Engineer: The target is a DUF2977 domain-containing protein from Lactiplantibacillus, possibly just one domain of it: MKLKVETTGIITGFTAIGASSDMNVTVDDNTVPVDFITNFSDDGRWIYKDNQIVKNPDYVVPDTPQPVPTAEQQLAMKQAADITQMKQMIMLQASQIATLSKGSAKQ

The starting design is an 88-residue minibinder: SNAFRVRKVNDPLSITTVGGPYSTEFSIIVGGYQYEGRARTKAEAREILRHLDRIEREVLAATKSPKQRLLIRATFIRLRNVLLRIAQ

Predicted starting complex, target first:
């Protein structure tokens, strides 16, 4: 996998397969967290450090109006749920796409 | 509309994506073609969604590594999730 890493260490893009001229870092595919790909955002959440993709410890969630489980606890809970949600999303997305395709199939 | 473009290229297989949870841009090169997408409106997202199943099948057919195939599937799940959010 290739990454676009800014001078700050923030990851702003990725090439899952192959190469792109904009990508300046190569990582081993086996070290890539699945939630990096499924939850990727270019807003400073993900950084490249010590040859690894890690969550930015300084990343501020824009919405924290009250005392809640820590950001670390919330992220761990979300990671545990992501695999189950992937299976559910695959099934839901297939159904939604079929519905949209039926509505536009005639040309 | 410039939501989805296809052009012939002589480049190897690649999948590149950028964007946040409410927007997406991608470039996918497979089988001698480059597929580019950018979605901001419901109509644009729906147009892109009509193409993704075929493109994903072509990319997976060109990829044998189980780990790379997982990365590809995860990338397309993210792409569909963002596009379905825009299309609703």
């Amino acid at each position: 996998m290739k990454l676009k890493v800014e001078t700050t260490g923030i990851i702003t893009g990725f090439t899952a397969i192959g190469a792109s001229s904009d990508m300046n870092v190569t990582v081993d595919d086996n070290t890539v967290p699945v939630d990096f790909i499924t939850n990727f955002s270019d807003d400073g959440r993900w950084i490249y450090k010590d040859n690894q993709i890690v969550k930015n410890p300084d990343y501020v969630v824009p919405d924290t109006p009250q005392p809640v489980p820590t950001a670390e606890q919330q992220l761990a809970m979300k990671q545990a749920a992501d695999i189950t949600q992937m299976k559910q999303m695959i099934m839901l997305q297939a159904s939604q796409i079929a519905t949209l395709s039926k509505g536009s199939a005639k040309q | 509309s410039n939501a989805f473009r296809v052009r012939k290229v002589n480049d190897p297989l690649s999948i590149t994506t950028v964007g946040g949870p409410y927007s997406t841009e991608f470039s996918i090169i497979v089988g001698g073609y480059q597929y580019e997408g950018r979605a901001r409106t419901k109509a644009e997202a729906r147009e892109i969604l009509r193409h993704l199943d075929r493109i994903e099948r072509e990319v997976l057919a060109a990829t044998k590594s189980p780990k790379q195939r997982l990365l590809i599937r995860a990338t397309f799940i993210r792409l569909r999730n963002v596009l379905l959010r825009i299309a609703q």

How does it sit on the target?

Analyst: The structures and binding outcomes here are all computer predictions, with nothing measured. The binder's second strand pairs with a target strand: binder I15 makes backbone hydrogen bonds with target A16 and I17, and binder T17 does so with target F14. The binder's second helix lies alongside, with L71, A74, T75 and R78 covering a patch that includes target F14 and I37. Each candidate alters the working design, meaning the best so far, and is judged against it.

Engineer: What happens with G to E at position 19 and D to M at position 53?

Analyst: Computed binding goes down, so the starting design stays. Binder G19, in a loop, skims target F40, S41 and D42, while D53 in the binder's first helix has no lasting contact. The candidate cannot be placed reliably, so contacts cannot explain the loss.

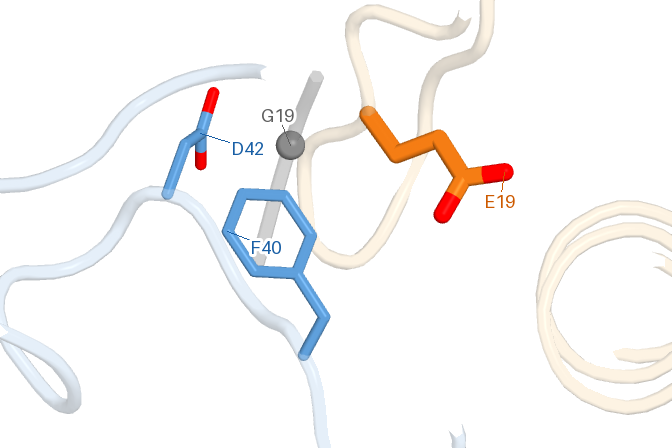
G to E at position 19 near target F40 and D42, with the old side chain gray, the new one orange and target residues blue. Here and below, any dashes link polar atoms that lie close in one sampled model; some don't hold up in repeat predictions, and the text doesn't count them.

Engineer: And T to V at position 17?

Analyst: The modelled interaction gets much stronger, and this becomes the working design. Both residues form a backbone hydrogen bond with target F14 and rest against it. Valine trades a hydroxyl for a methyl, which may suit the aromatic ring, but the unchanged contacts do not explain so large a gain.

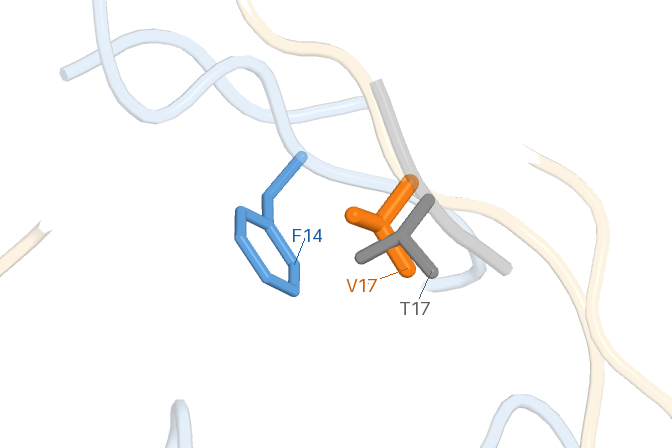
T to V at position 17, beside target F14.

Engineer: What about I to L at position 15?

Analyst: It is a better predicted binder and is carried forward. Leucine keeps the strand's backbone bonds to target A16 and I17 and adds packing against A16. The pose also shifts, so that packing may not be the cause.

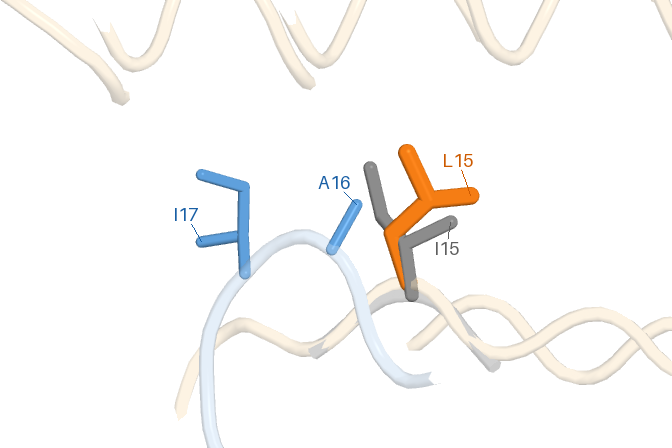
I to L at position 15 by target A16 and I17, with the old binder laid onto the new pose.

Engineer: How does L to F at position 13 fare?

Analyst: It is inferior by the score, so leucine stays. Either side chain in this loop leans on target I17. Elsewhere, binder K67 loses target D29, while new contacts include binder P21 with target S41. The bulky ring may disturb how the rest of the binder settles.

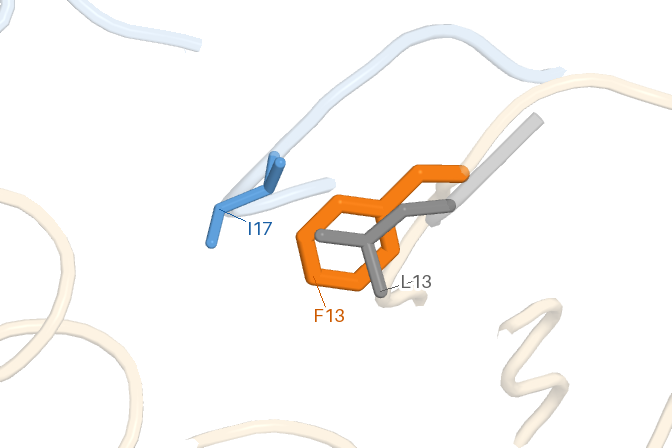
L to F at position 13, overlaid beside target I17.

Engineer: Suppose L to E at position 70 comes with I to V at position 72?

Analyst: Computed binding goes up, and both replacements are kept. In the binder's second helix, position 70 has no steady contact just before or after the change, and the smaller V72 still reaches target I17. Binder I77 gains contact with target T38. Glutamate may suit an exposed site, but neither replacement can be credited alone.

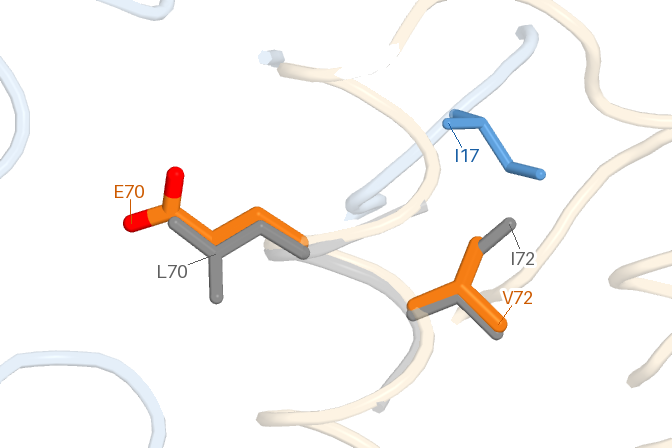
L to E at position 70 and I to V at position 72, with target I17.

Engineer: What of V to R at position 18 with A to L at position 74?

Analyst: The pair is superior by the score and joins the working design. On the strand, valine only grazes target T12 and G13, whereas arginine forms a salt bridge with target D22. On the helix, alanine meets only target I37, while leucine spans V34, I37 and T38. Binder L71 loses target I37 and binder I77 loses target T38. The charge pair, the broader hydrophobic cover or both could be responsible.

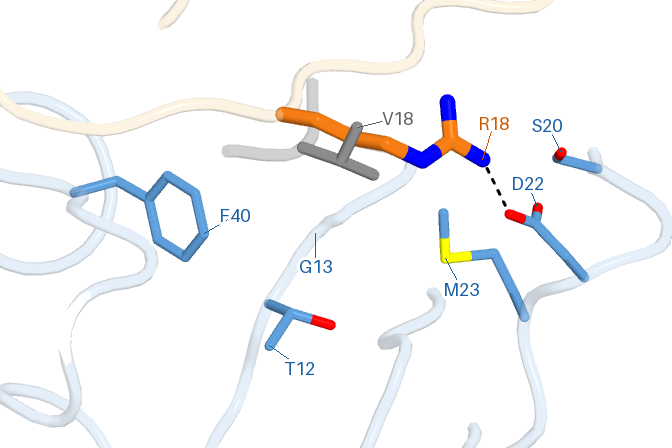
V to R at position 18, near target T12, G13 and D22.

Engineer: And L to R at position 15?

Analyst: The modelled interaction gets weaker, so leucine remains. Arginine loses the backbone bonds and merely brushes target I17 and G18. The pose shifts, and binder V17 pairs with target A16 instead of F14, suggesting that the strand slips into a less favorable register.

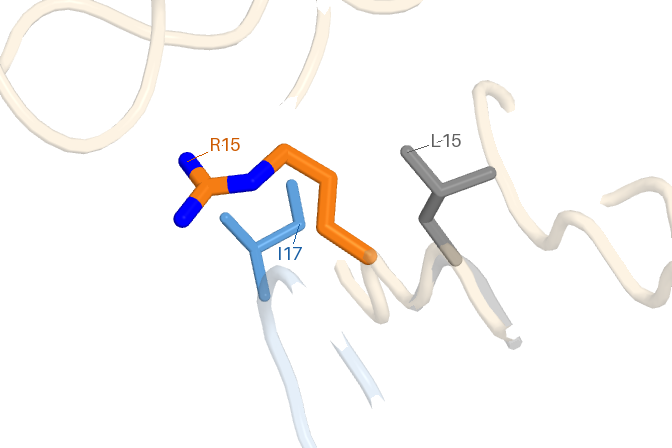
L to R at position 15, overlaid near target I17.

Engineer: What comes of V to T at position 17 plus L to I at position 71?

Analyst: Computed binding is about level, and neither is adopted. Threonine retains valine's backbone bond and packing with target F14. On the helix, isoleucine keeps target D29 and exchanges target M1 for A16 and I37, while binder R78 adds packing on target F40.

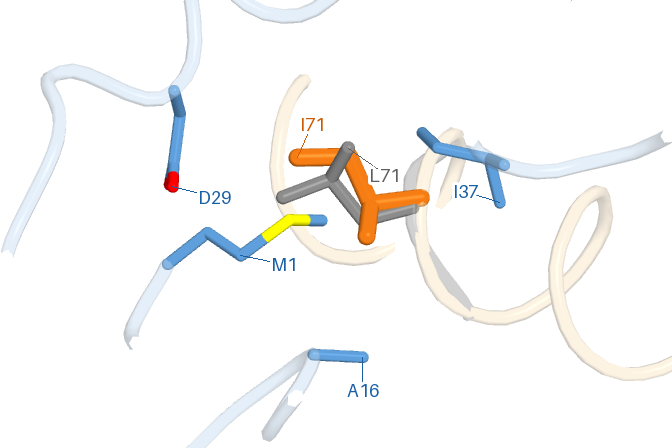
L to I at position 71, overlaid among target M1, A16, D29 and I37.

Engineer: And V to T at position 17 alone?

Analyst: The score hardly moves, so valine stays. The contacts with target F14 persist, and binder R78 again settles against target F40. Reversing the earlier large gain thus costs little here, which suggests that its value depends on the surrounding sequence.

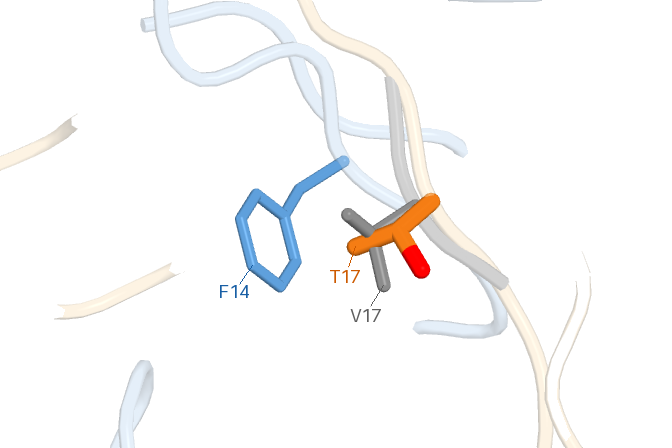
V to T at position 17, beside target F14.

Engineer: How about R to K at position 78 and Q to M at position 88?

Analyst: This is a comparable predicted binder, and it is set aside. Lysine, also long and positive, preserves the packing on target I37 and T38 and the hydrogen bond to target F40's backbone, and adds packing on F40. Binder L71 regains target I37 as binder L74 loses target V34. The binder's terminal residue makes no stable contact either way.

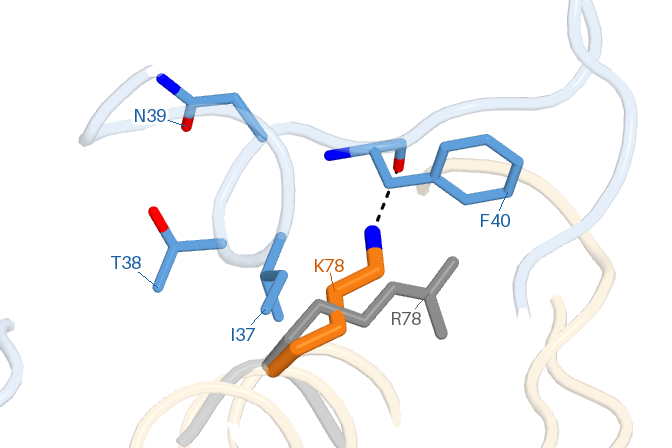
R to K at position 78, overlaid by target I37, T38, N39 and F40.

Engineer: What follows from L to K at position 13 with R to H at position 18?

Analyst: The modelled interaction is about as strong, leaving the working design unchanged. Lysine still lies against target I17, plausibly through its hydrocarbon stem. Histidine gives up the salt bridge to target D22 and rests on target G13, and the pose shifts. That bridge appears dispensable.

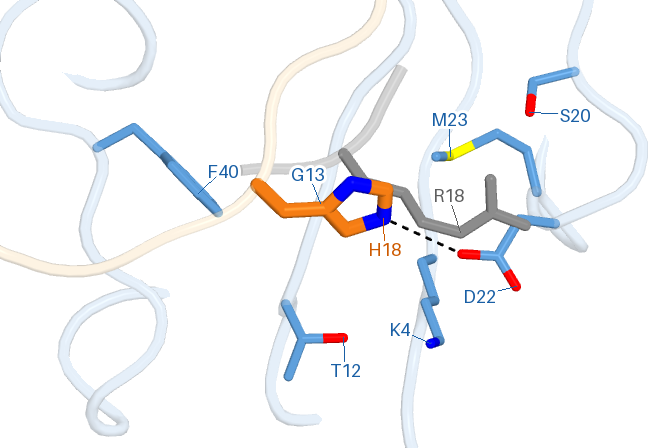
R to H at position 18, near target G13 and D22.

Engineer: And L to I at position 71 by itself?

Analyst: It is roughly equal by the score, so leucine is retained. Contacts again move from target M1 and D29 to A16, D29 and I37. This patch seems to accept either hydrophobic shape.

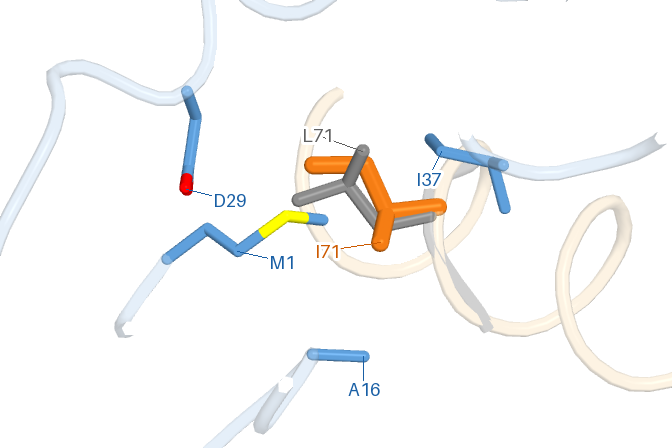
L to I at position 71, overlaid with target M1, A16, D29 and I37.

Engineer: What about G to Y at position 19 and L to M at position 74?

Analyst: That makes a poorer predicted binder, and both are dropped. In the working design, binder G19 has a backbone hydrogen bond with target D42, which tyrosine loses. Methionine holds target I37 but lets go of V34 and T38, and the pose shifts. Either loss could matter.

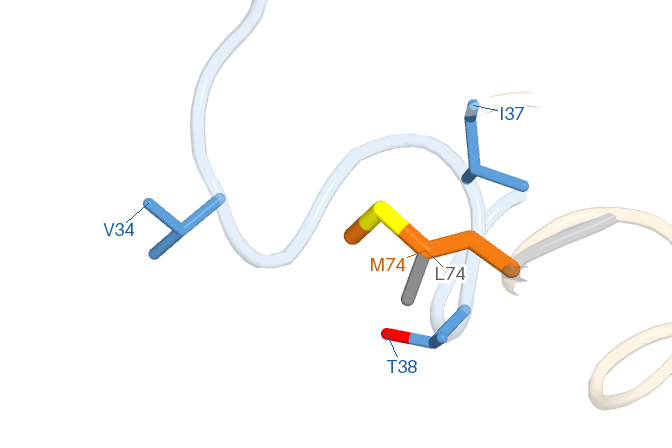
L to M at position 74, overlaid against target V34, I37 and T38.

Engineer: What does R to E at position 18 do?

Analyst: Computed binding holds steady, and arginine stays. Glutamate sits near the like charge of target D22 but finds its own salt bridge with target K4. With both charges nearby, the target seems to offer a partner to either sign.

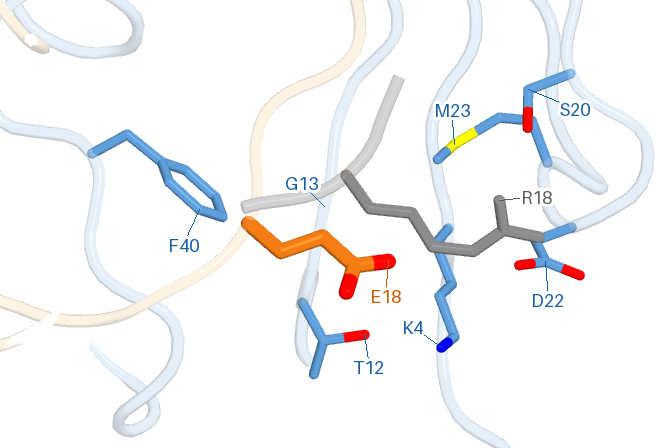
R to E at position 18, near target K4 and D22.

Engineer: And G to Q at position 19 with K to N at position 67?

Analyst: The modelled interaction weakens, so neither is kept. Glutamine preserves the backbone bond to target D42, but the shorter asparagine loses lysine's contact with target D29. The pose shifts, with binder L71 leaving target M1 and binder L74 leaving target V34. Each candidate replacing binder G19 fares worse, though always alongside another replacement.

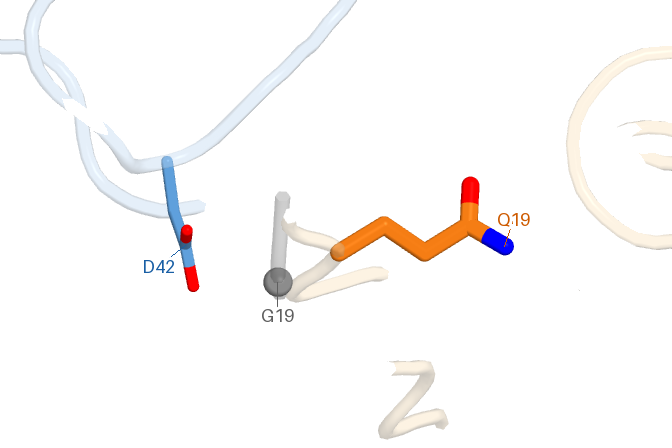
G to Q at position 19, overlaid beside target D42.

Engineer: How do L to I at position 15 and E to R at position 36 compare?

Analyst: They about tie with the working design by the score and are left out. Isoleucine keeps the backbone bonds without packing on target A16, while position 36, in the binder's fourth strand, has no regular contact in either form. Leucine's earlier advantage is not evident in this pairing.

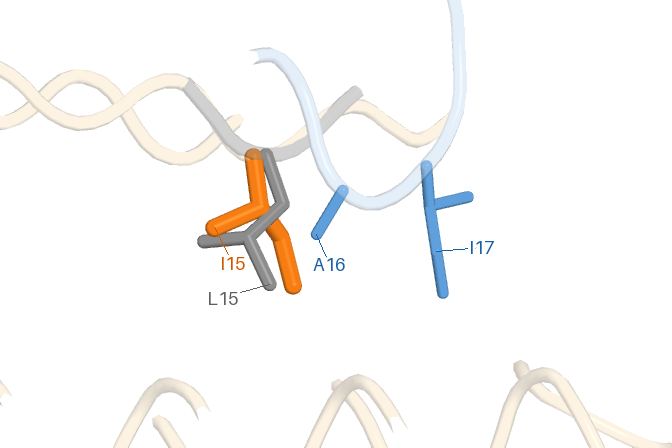
L to I at position 15, by target A16 and I17.

Engineer: What about L to P at position 13?

Analyst: Predicted binding is much the same, and leucine remains. Proline only skims target I17 and G18, but binder S14 now rests on target G18, perhaps compensating for the lost packing. Binder R18 also comes near the like charge of target K4.

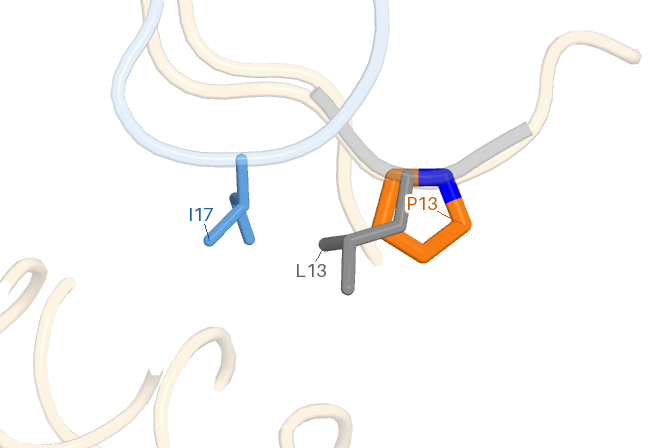
L to P at position 13, beside target I17.

Engineer: And L to N at position 15?

Analyst: Computed binding is essentially unchanged, so the working design stands. Asparagine keeps the backbone bonds and packs against target I17 in place of A16. Binder L71 picks up target I37, and binder L74 loses target V34. Strand pairing seems to matter more here than hydrophobicity.

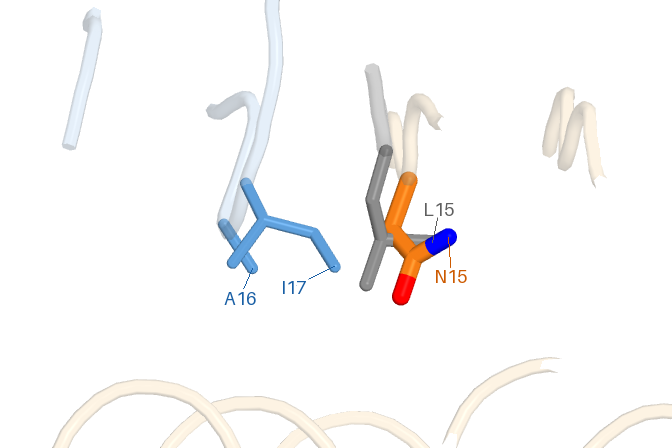
L to N at position 15, by target A16 and I17.

Engineer: Which design is best overall?

Analyst: The one carrying L15, V17, R18, E70, V72 and L74 is a far better predicted binder than the start, with a confidently modelled interface. Its sequence is: SNAFRVRKVNDPLSLTVRGGPYSTEFSIIVGGYQYEGRARTKAEAREILRHLDRIEREVLAATKSPKQRELVRLTFIRLRNVLLRIAQ

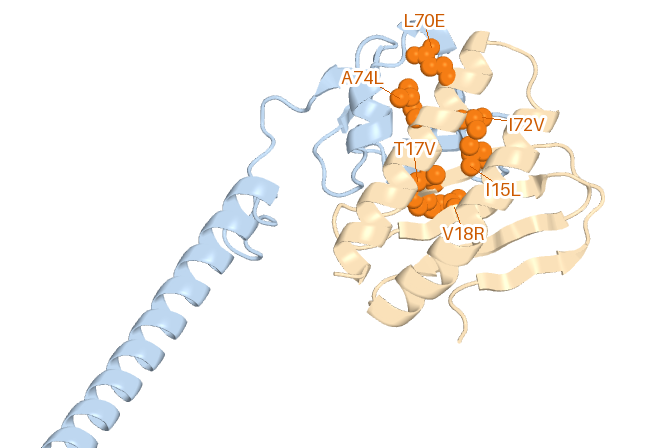
The whole final complex, with the target pale blue, the binder pale orange and side chains that differ from the start as orange spheres.

Engineer: What does this target want from a binder?

Analyst: The predictions favor a strand held in register, with backbone bonds from binder positions 15, 17 and 19 to target A16 and I17, F14, and D42 respectively. Position 15 takes leucine or asparagine, and isoleucine in one pairing. Position 17 suits a small branched residue, with valine far ahead of threonine in one setting and level in another. Position 18 accepts either charge.

They also favor a helix covering the neighboring hydrophobic patch: leucine or isoleucine at 71, V72 on target I17, T75 on target F14, and leucine at 74 across target V34, I37 and T38. A long, positive side chain at 78 reaches target F40's backbone.

The predictions argue against arginine at 15 and phenylalanine at 13, although 13 tolerates other changes. Keeping binder G19, K67 and L74 also looks prudent, though that evidence comes only from paired replacements.